User: I have a nanobody designed against a ribosomal subunit interface protein from Oceanimonas, possibly just one domain of it.

The target sequence is MSIAITSHVIDITPAIRERIESRFEKLNRRQIALITPHVVIQKEGLNYQVEASAGLPGETLFAQAEDENLYAAINDLGQKLERQLTRYAEKPLAQRSQTAQPVAEQEEE

The starting nanobody is EVQLQASGGGLVQPGGSLRLSCAASGIVSSIRLMSWYRQAPGKQREVVATIFKSGATPYQDSVEGRFTISRDMAKNTVYLQMNSLKPEDTAVYFCNAIAIGRSVRQYWGQGTQVTVSS

Predicted structure:
């Protein structure tokens, strides 16, 4: 899977790319096509802020995480994406493709 | 509470250009990204381009190099400049926004038809 990664603060090392790709590999187990998966890495103060988006049929998968440790932030991001994709996959198909509630709205708790 | 108003569709010959506009209103400061989707006849809606609040602009492979997403922060408007249009770009185009408040919410605008035909 090819994942675009934009960083505003650091060079993307093979280790960072591998961690992000590992999280997205788990998402592929759902066999739902992710369109234009993209991760953005920024830093605010002492925290790394990571965001991800990917297209799903009918909506956008989106998650955000932050941590002083970049790898911890990436792991948390991956967990949030996995939860959201699970919720998306469990919706009735009619809701999933059109007027269904946003996948990301339900991940906060 | 974000409202999106999309406009700018039309009929154009192959090789032509169009610019779509998506004006956002309501609690726009909560928007983290905006995207353009398109839906061709008989197909599911798919993302074409996204602009993050940070400025990152990922594109679907089929439009990269031809389409440019941009924004005017003063007008709270996102644009899709579509150049070198092809018949396969024919679709209804939809604007989408993702906002974070107490929860993450997704908002859709009405579609605008783009038709590329000789």
């Amino acid at each position: 899977m090819s994942i675009a990664i934009t960083s505003h603060v650091i060079d993307i090392t093979p280790a960072i790319r591998e961690r992000i790709e590992s999280r997205f590999e788990k998402l592929n187990r759902r066999q739902i096509a992710l369109i234009t998966p993209h991760v953005v890495i920024q830093k605010e103060g002492l925290n790394y802020q990571v965001e991800a988006s990917a297209g799903l049929p009918g909506e956008t998968l989106f998650a955000q995480a932050e941590d002083e440790n970049l790898y911890a932030a990436i792991n948390d991001l991956g967990q949030k994406l996995e939860r959201q994709l699970t919720r998306y996959a469990e919706k009735p198909l009619a809701q999933r493709s059109q007027t269904a509630q946003p996948v990301a709205e339900q991940e906060e708790e | 509470e974000v409202q999106l108003q999309a406009s700018g569709g039309g009929l154009v010959q192959p090789g032509g250009s169009l610019r779509l506009s998506c004006a956002a209103s309501g609690i726009v400061s909560s928007i983290r990204l905006m995207s353009w989707y398109r839906q061709a006849p008989g197909k599911q809606r798919e993302v074409v381009a996204t602009i993050f609040k940070s400025g990152a602009t990922p594109y679907q492979d089929s439009v990269e190099g031809r389409f440019t997403i941009s924004r005017d922060m003063a007008k709270n408007t996102v644009y899709l400049q579509m150049n070198s249009l092809k018949p396969e770009d024919t679709a209804v185009y939809f604007c989408n926004a993702i906002a974070i408040g107490r929860s993450v919410r997704q908002y859709w605008g009405q579609g605008t038809q783009v038709t590329v035909s000789s």

How does it sit?

Reply: All structures and outcomes here come from a structural model, so they are plausible but untested predictions. Numbering runs sequentially along each chain, with no antibody scheme.

The nanobody lies mainly against the target's strands. In CDR1, Arg32 forms a salt bridge with target Glu51. Binder Arg32, Leu33, Ile98 and Ile100 gather around target Phe62, while CDR2 covers target Thr6, His38, Val40, Gln42 and Ser53. Framework Tyr37 hydrogen-bonds to the backbone of target Glu59 and Thr60. This design is our initial reference, and each substitution is made on the best design so far.

User: What happens with tryptophan in place of Ser103 in CDR3?

Reply: Ser103 only grazes target Glu105, and the design scores about level with the reference. Tryptophan rests against target Glu107, in a tail that is probably too mobile to reward the contact. Serine stays.

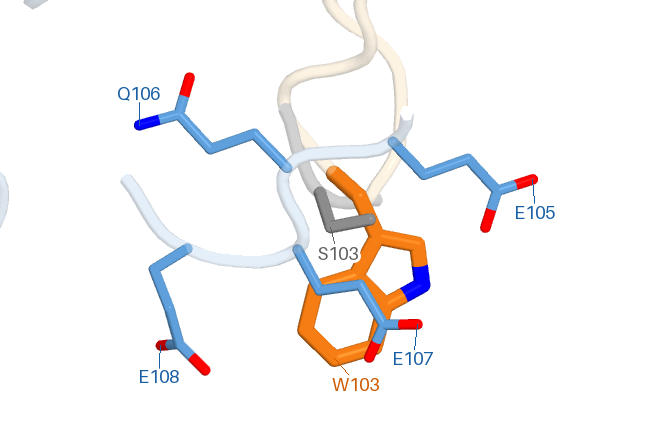
Tryptophan in place of Ser103 near target Glu105 to Glu108, with the old side chain gray, the new one orange and target residues blue. Throughout, dashed lines are the polar contacts of just the one model drawn; the description keeps to bonds found in a majority of the models.

User: And glycine in place of its neighbour Arg102?

Reply: That arginine just brushes target Glu108. Predicted binding is essentially unchanged, and the reference stands. Glycine makes no lasting contact, suggesting that the charge contributes little.

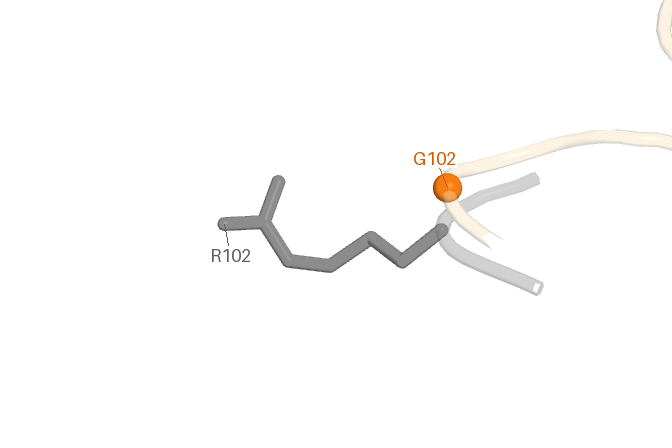
Glycine in place of Arg102, with no target residue near enough to show.

User: What about histidine in place of Ser35 in CDR1?

Reply: Ser35 has no stable contact with the target. With histidine the modelled interface deteriorates, and the nanobody has no reliable placement. A bulky ring may crowd a spot that suits a small residue, so serine is kept.

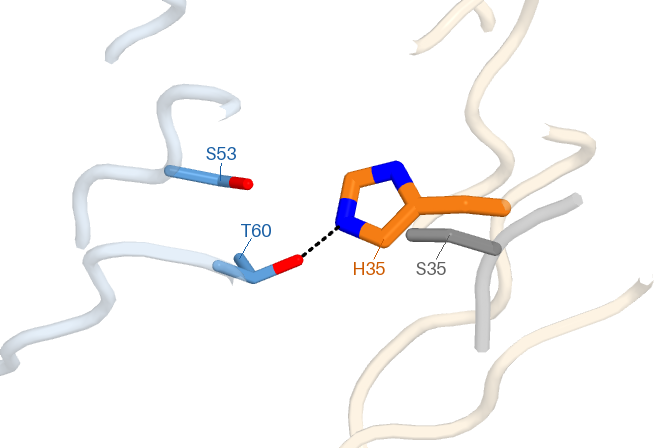
Histidine in place of Ser35, with target Ser53 and Thr60.

User: How does proline in place of Arg102 fare?

Reply: Again the arginine's faint contact with target Glu108 is at stake. The design scores much like the reference and does not replace it. Proline finds no steady partner, and binder Phe52 loses contact with target Ser53. The loop apparently tolerates a stiffer backbone.

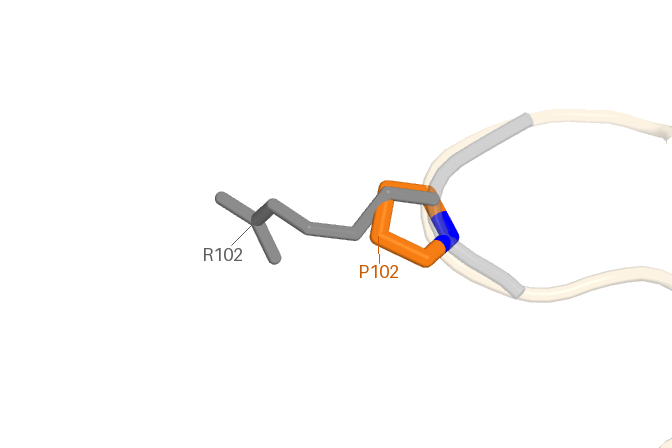
Proline in place of Arg102, with no target residue within drawing range.

User: What does glycine in place of Ala56 do?

Reply: This CDR2 alanine rests on target Thr6. The design is less likely to bind, by the model, which cannot settle on a pose. Losing the methyl group may both remove packing and loosen the loop. Alanine remains.

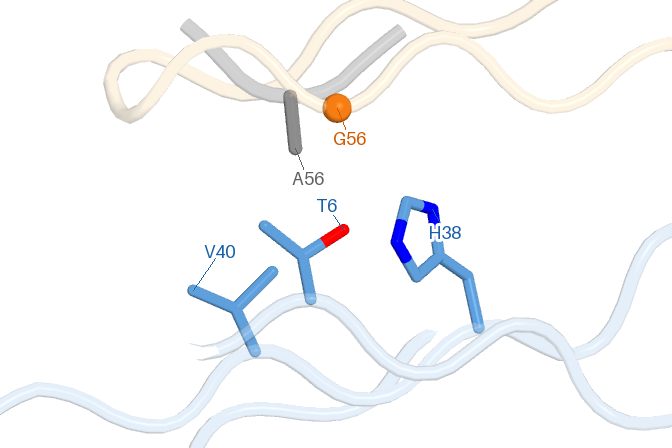
Glycine in place of Ala56, with target Thr6, His38 and Val40.

User: Suppose we put tryptophan in place of Arg102?

Reply: The arginine hardly reaches target Glu108, and replacing it makes no real difference to the score, so the reference holds. Even tryptophan gains no persistent contact. With glycine and proline also neutral, this position probably lies outside the working interface.

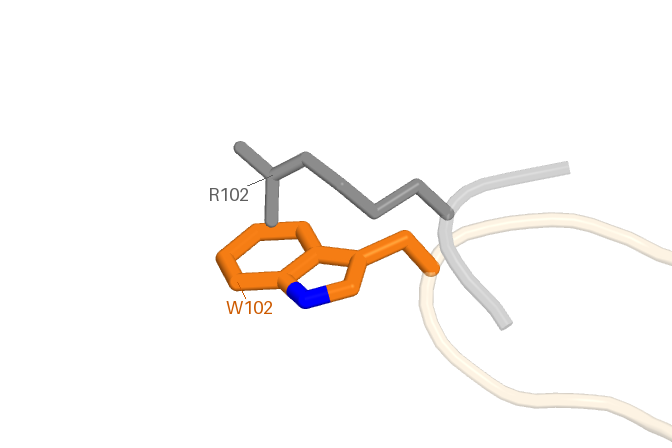
Tryptophan in place of Arg102, with no target residue close enough to appear.

User: And arginine in place of Ile98?

Reply: Ile98, in CDR3, lies against target Thr60 and Phe62. The substitution is predicted to weaken binding greatly, and no dependable pose emerges. It probably forces a long, charged side chain into a snug, largely nonpolar patch. Isoleucine stays.

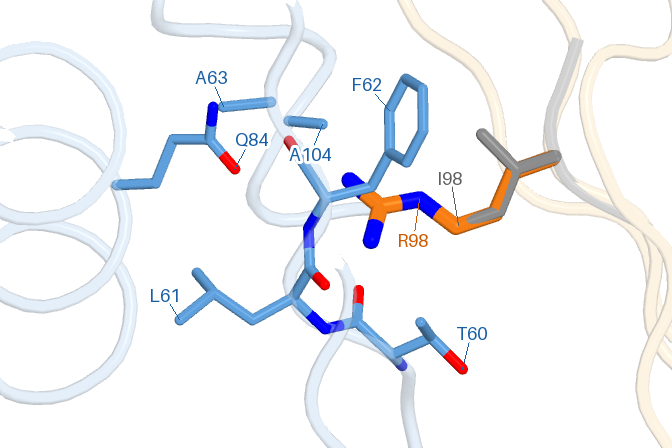
Arginine in place of Ile98, overlaid on the earlier pose, with target residues including Thr60, Leu61 and Phe62.

User: How about glutamine in place of Arg32?

Reply: Arg32 pairs with target Glu51 and leans on target Phe62. This design is inferior by the score, and its placement is uncertain. Glutamine is neutral, so losing the salt bridge is the likely cause. The reference keeps arginine.

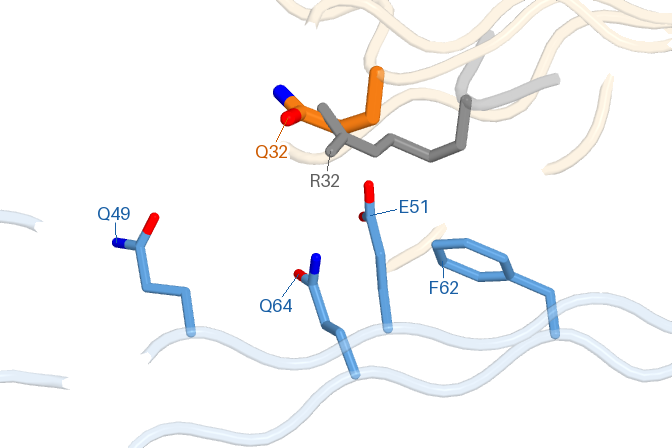
Glutamine in place of Arg32, with target Gln49, Glu51, Phe62 and Gln64.

User: What comes of asparagine in place of Pro58?

Reply: This CDR2 proline sits against target His38. The modelled interface improves greatly, and the design becomes the reference. Asparagine keeps that packing and adds a hydrogen bond to the histidine, which proline's side chain cannot offer. Farther away, binder Val104 gains a backbone hydrogen bond with target Gln106 and contact with target Glu108. The new bond to His38 plausibly drives the gain, though the tail contacts may contribute.

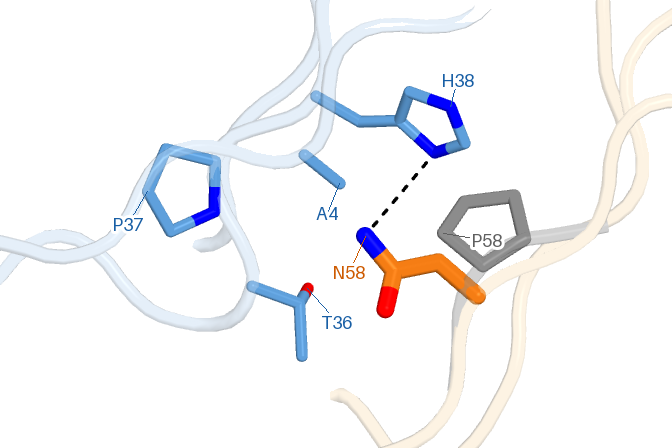
Asparagine in place of Pro58, with target Ala4, Thr36, Pro37 and His38.

User: With Asn58 carried forward, what about isoleucine in place of Val28?

Reply: Val28, in CDR1, makes no sustained target contact. Predicted binding holds about steady. Isoleucine makes none either, so its extra carbon presumably has nothing to meet. Valine is retained.

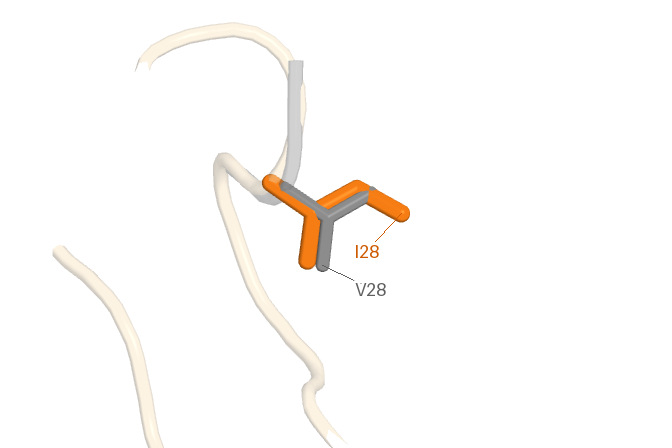
Isoleucine in place of Val28, with no target residue near enough to draw.

User: And asparagine in place of the binder's Gln106?

Reply: In the reference, this CDR3 glutamine touches target Thr60, hydrogen-bonds to its backbone, and shares a backbone hydrogen bond with target Ala104. The design is superior by the score and becomes the new reference.

Asparagine keeps only the bond to the Thr60 backbone. However, binder Asn96 now hydrogen-bonds to Thr60 too, and binder Val47 and Trp108 meet target Gly55 and Gly58, respectively. Binder Arg32 loses a hydrogen bond to target Gln49, and binder Ile100 leaves target Gln64. The shorter amide may let the nanobody settle closer around target residues 55 to 60.

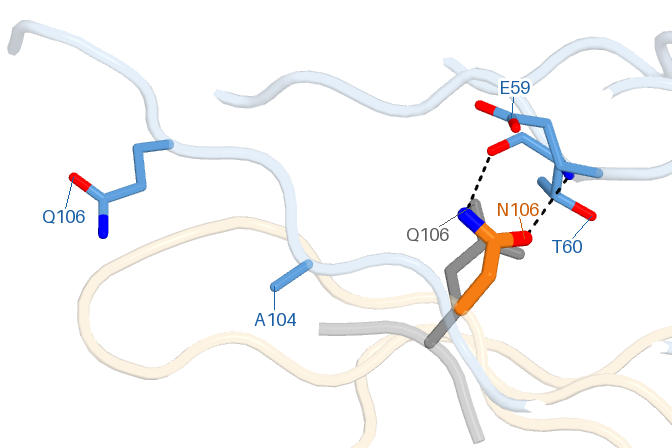
Asparagine in place of binder Gln106, with target Glu59, Thr60, Ala104 and Gln106.

User: On the design with Asn58 and Asn106, what does leucine in place of Ile100 do?

Reply: Ile100, in CDR3, contacts target Phe62. The score scarcely moves, so isoleucine stays. Leucine lies against target Gln64 and Glu108 instead, and binder Arg32 regains its bond to target Gln49. These gains and losses seem to cancel.

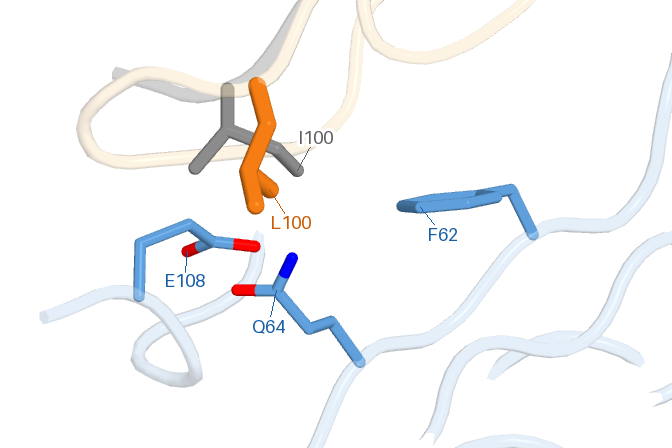
Leucine in place of Ile100, with target Phe62, Gln64 and Glu108.

User: What about isoleucine in place of Tyr107?

Reply: This CDR3 tyrosine has no regular partner on the target. The design is about as likely to bind, by the model, and the reference is unchanged. Isoleucine has no partner either, and binder Trp108 loses contact with target Glu59 at little apparent cost.

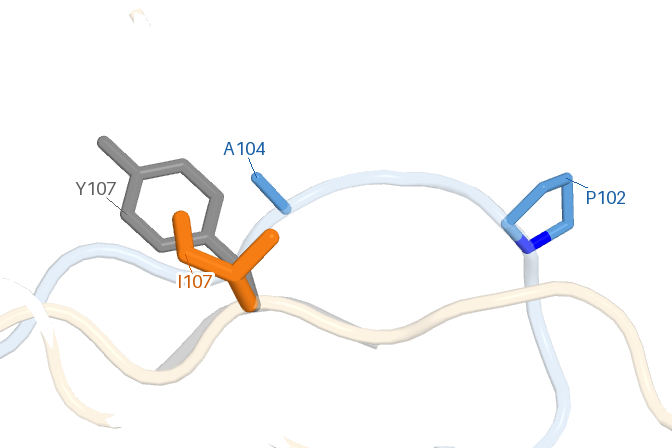
Isoleucine in place of Tyr107, with target Pro102 and Ala104.

User: How does serine in place of Phe52 fare?

Reply: Phe52, in CDR2, covers target His38, Val40 and Ser53. The substitution is predicted to weaken binding, so it is dropped. Serine only skims target Glu51. Binder Asn58 gives up its hydrogen bond to target His38 and its packing on target Thr36, bonding to the Thr36 backbone instead. Binder Val47 and Ala56 pick up target Thr36 and Val40, respectively, evidently without compensating. The ring probably both fills this surface and helps position Asn58.

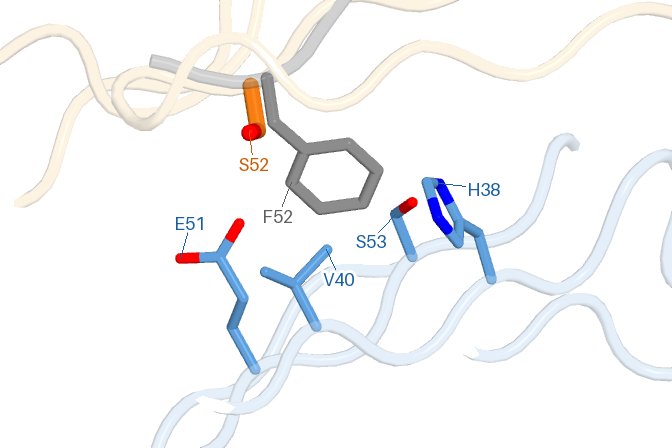
Serine in place of Phe52, with target His38, Val40, Glu51 and Ser53.

User: And asparagine in place of Arg32?

Reply: Arg32 still bridges to target Glu51 and touches target Phe62. The modelled interface deteriorates, and arginine is kept. Asparagine holds on to Phe62, which binder Phe52 now also reaches, but the salt bridge is gone. As with glutamine, a neutral amide seems a poor substitute for the charge.

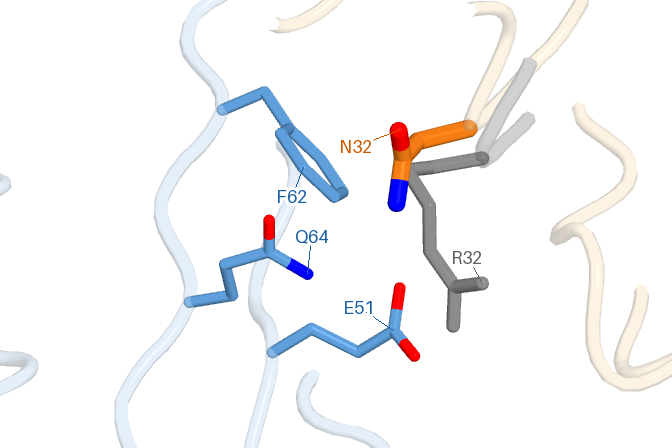
Asparagine in place of Arg32, with target Glu51, Phe62 and Gln64.

User: What happens with valine in place of Leu33?

Reply: This CDR1 leucine rests on target Phe62. The two designs score about equally, leaving the reference as it is. Valine touches both Phe62 and target Ser53, so a smaller nonpolar side chain appears to serve as well.

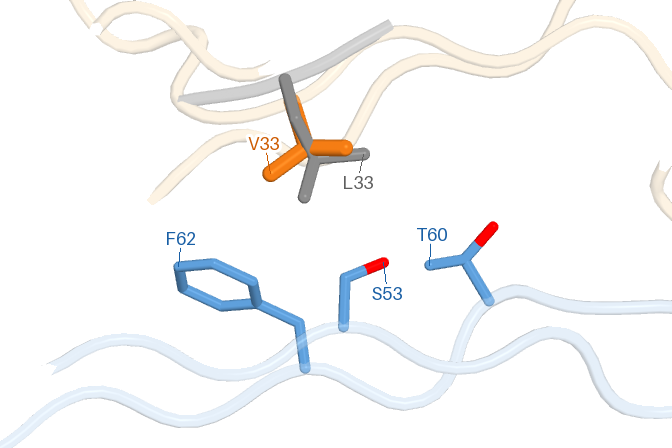
Valine in place of Leu33, with target Ser53, Thr60 and Phe62.

User: And phenylalanine in place of Val104?

Reply: In the reference, this CDR3 valine lies against target Phe62. Predicted binding is much the same, and valine stays. The ring reaches target Phe62, Gln64 and Glu109, and binder Ser103 meets target Glu108. But binder Ile100 loses target Phe62 and binder Trp108 loses target Glu59, so the added bulk may simply redistribute contacts.

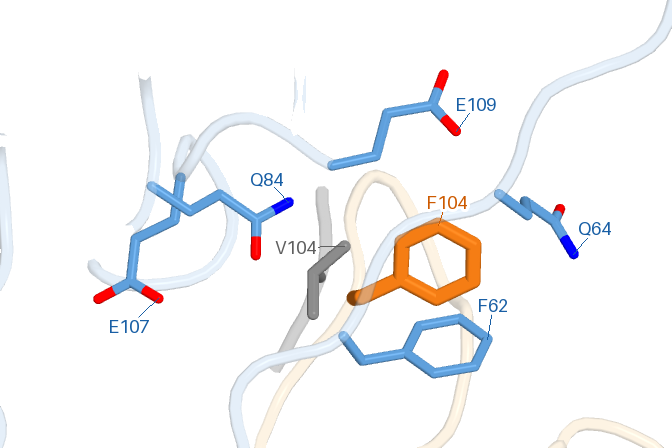
Phenylalanine in place of Val104, with target Phe62, Gln64, Gln84, Glu107 and Glu109.

User: What about threonine in place of Phe52?

Reply: The ring spans target His38, Val40 and Ser53. This design is far inferior by the score and is set aside. Threonine makes only glancing contact with target Val40 and Glu51. As with serine, binder Val47 meets target Thr36, and binder Asn58 trades its His38 bond and Thr36 packing for a bond to the Thr36 backbone. Small polar residues seem unable to replace the ring, though the contacts do not explain why threonine's drop is larger.

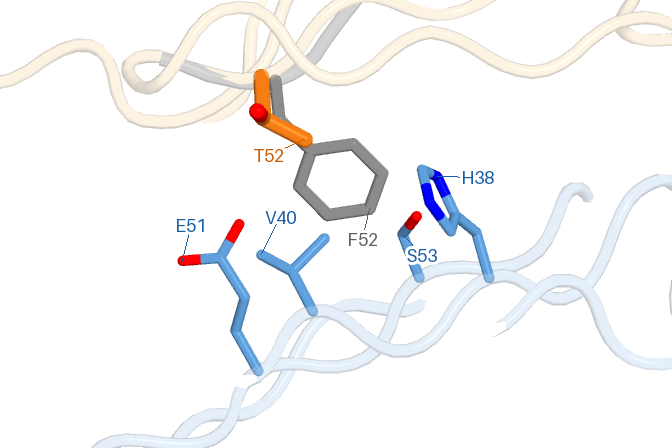
Threonine in place of Phe52, with target His38, Val40, Glu51 and Ser53.

User: Which design is best overall?

Reply: The one with asparagine in place of both Pro58 and Gln106. It is far more likely to bind than the starting design, by the model, and its interface is predicted with confidence.

Its sequence is EVQLQASGGGLVQPGGSLRLSCAASGIVSSIRLMSWYRQAPGKQREVVATIFKSGATNYQDSVEGRFTISRDMAKNTVYLQMNSLKPEDTAVYFCNAIAIGRSVRNYWGQGTQVTVSS

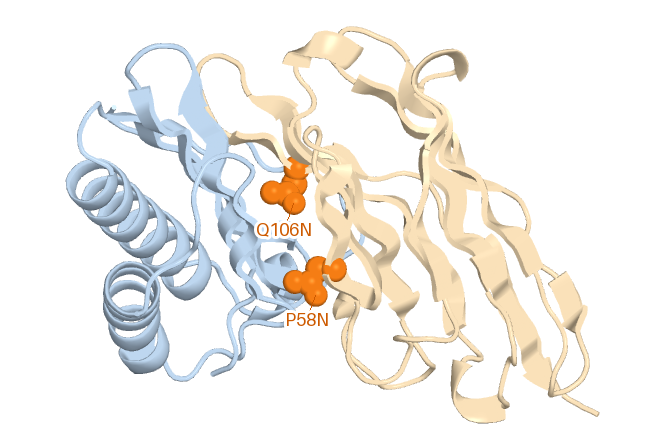
The final complex, with the target pale blue, the binder pale orange and the substituted side chains as orange spheres.

User: So what does this target want from a binder?

Reply: The predictions favor a large ring at binder position 52 over target His38, Val40 and Ser53, with asparagine at 58 hydrogen-bonding to His38. They favor arginine at 32 opposite target Glu51, and nonpolar packing around target Phe62, particularly from Ile98, with some latitude at 33, 100 and 104. At 106, the shorter asparagine is preferred for bonding to the target's Thr60 backbone. Binder Tyr37 and Asn96 also bond to Thr60, though neither is varied here.

The predictions argue against arginine at 98, neutral amides at 32, small polar residues at 52, histidine at 35 and glycine at 56. Substitutions tried at 28, 102, 103 and 107 change little, and extra contacts with the target's acidic tail bring no clear predicted gain on their own.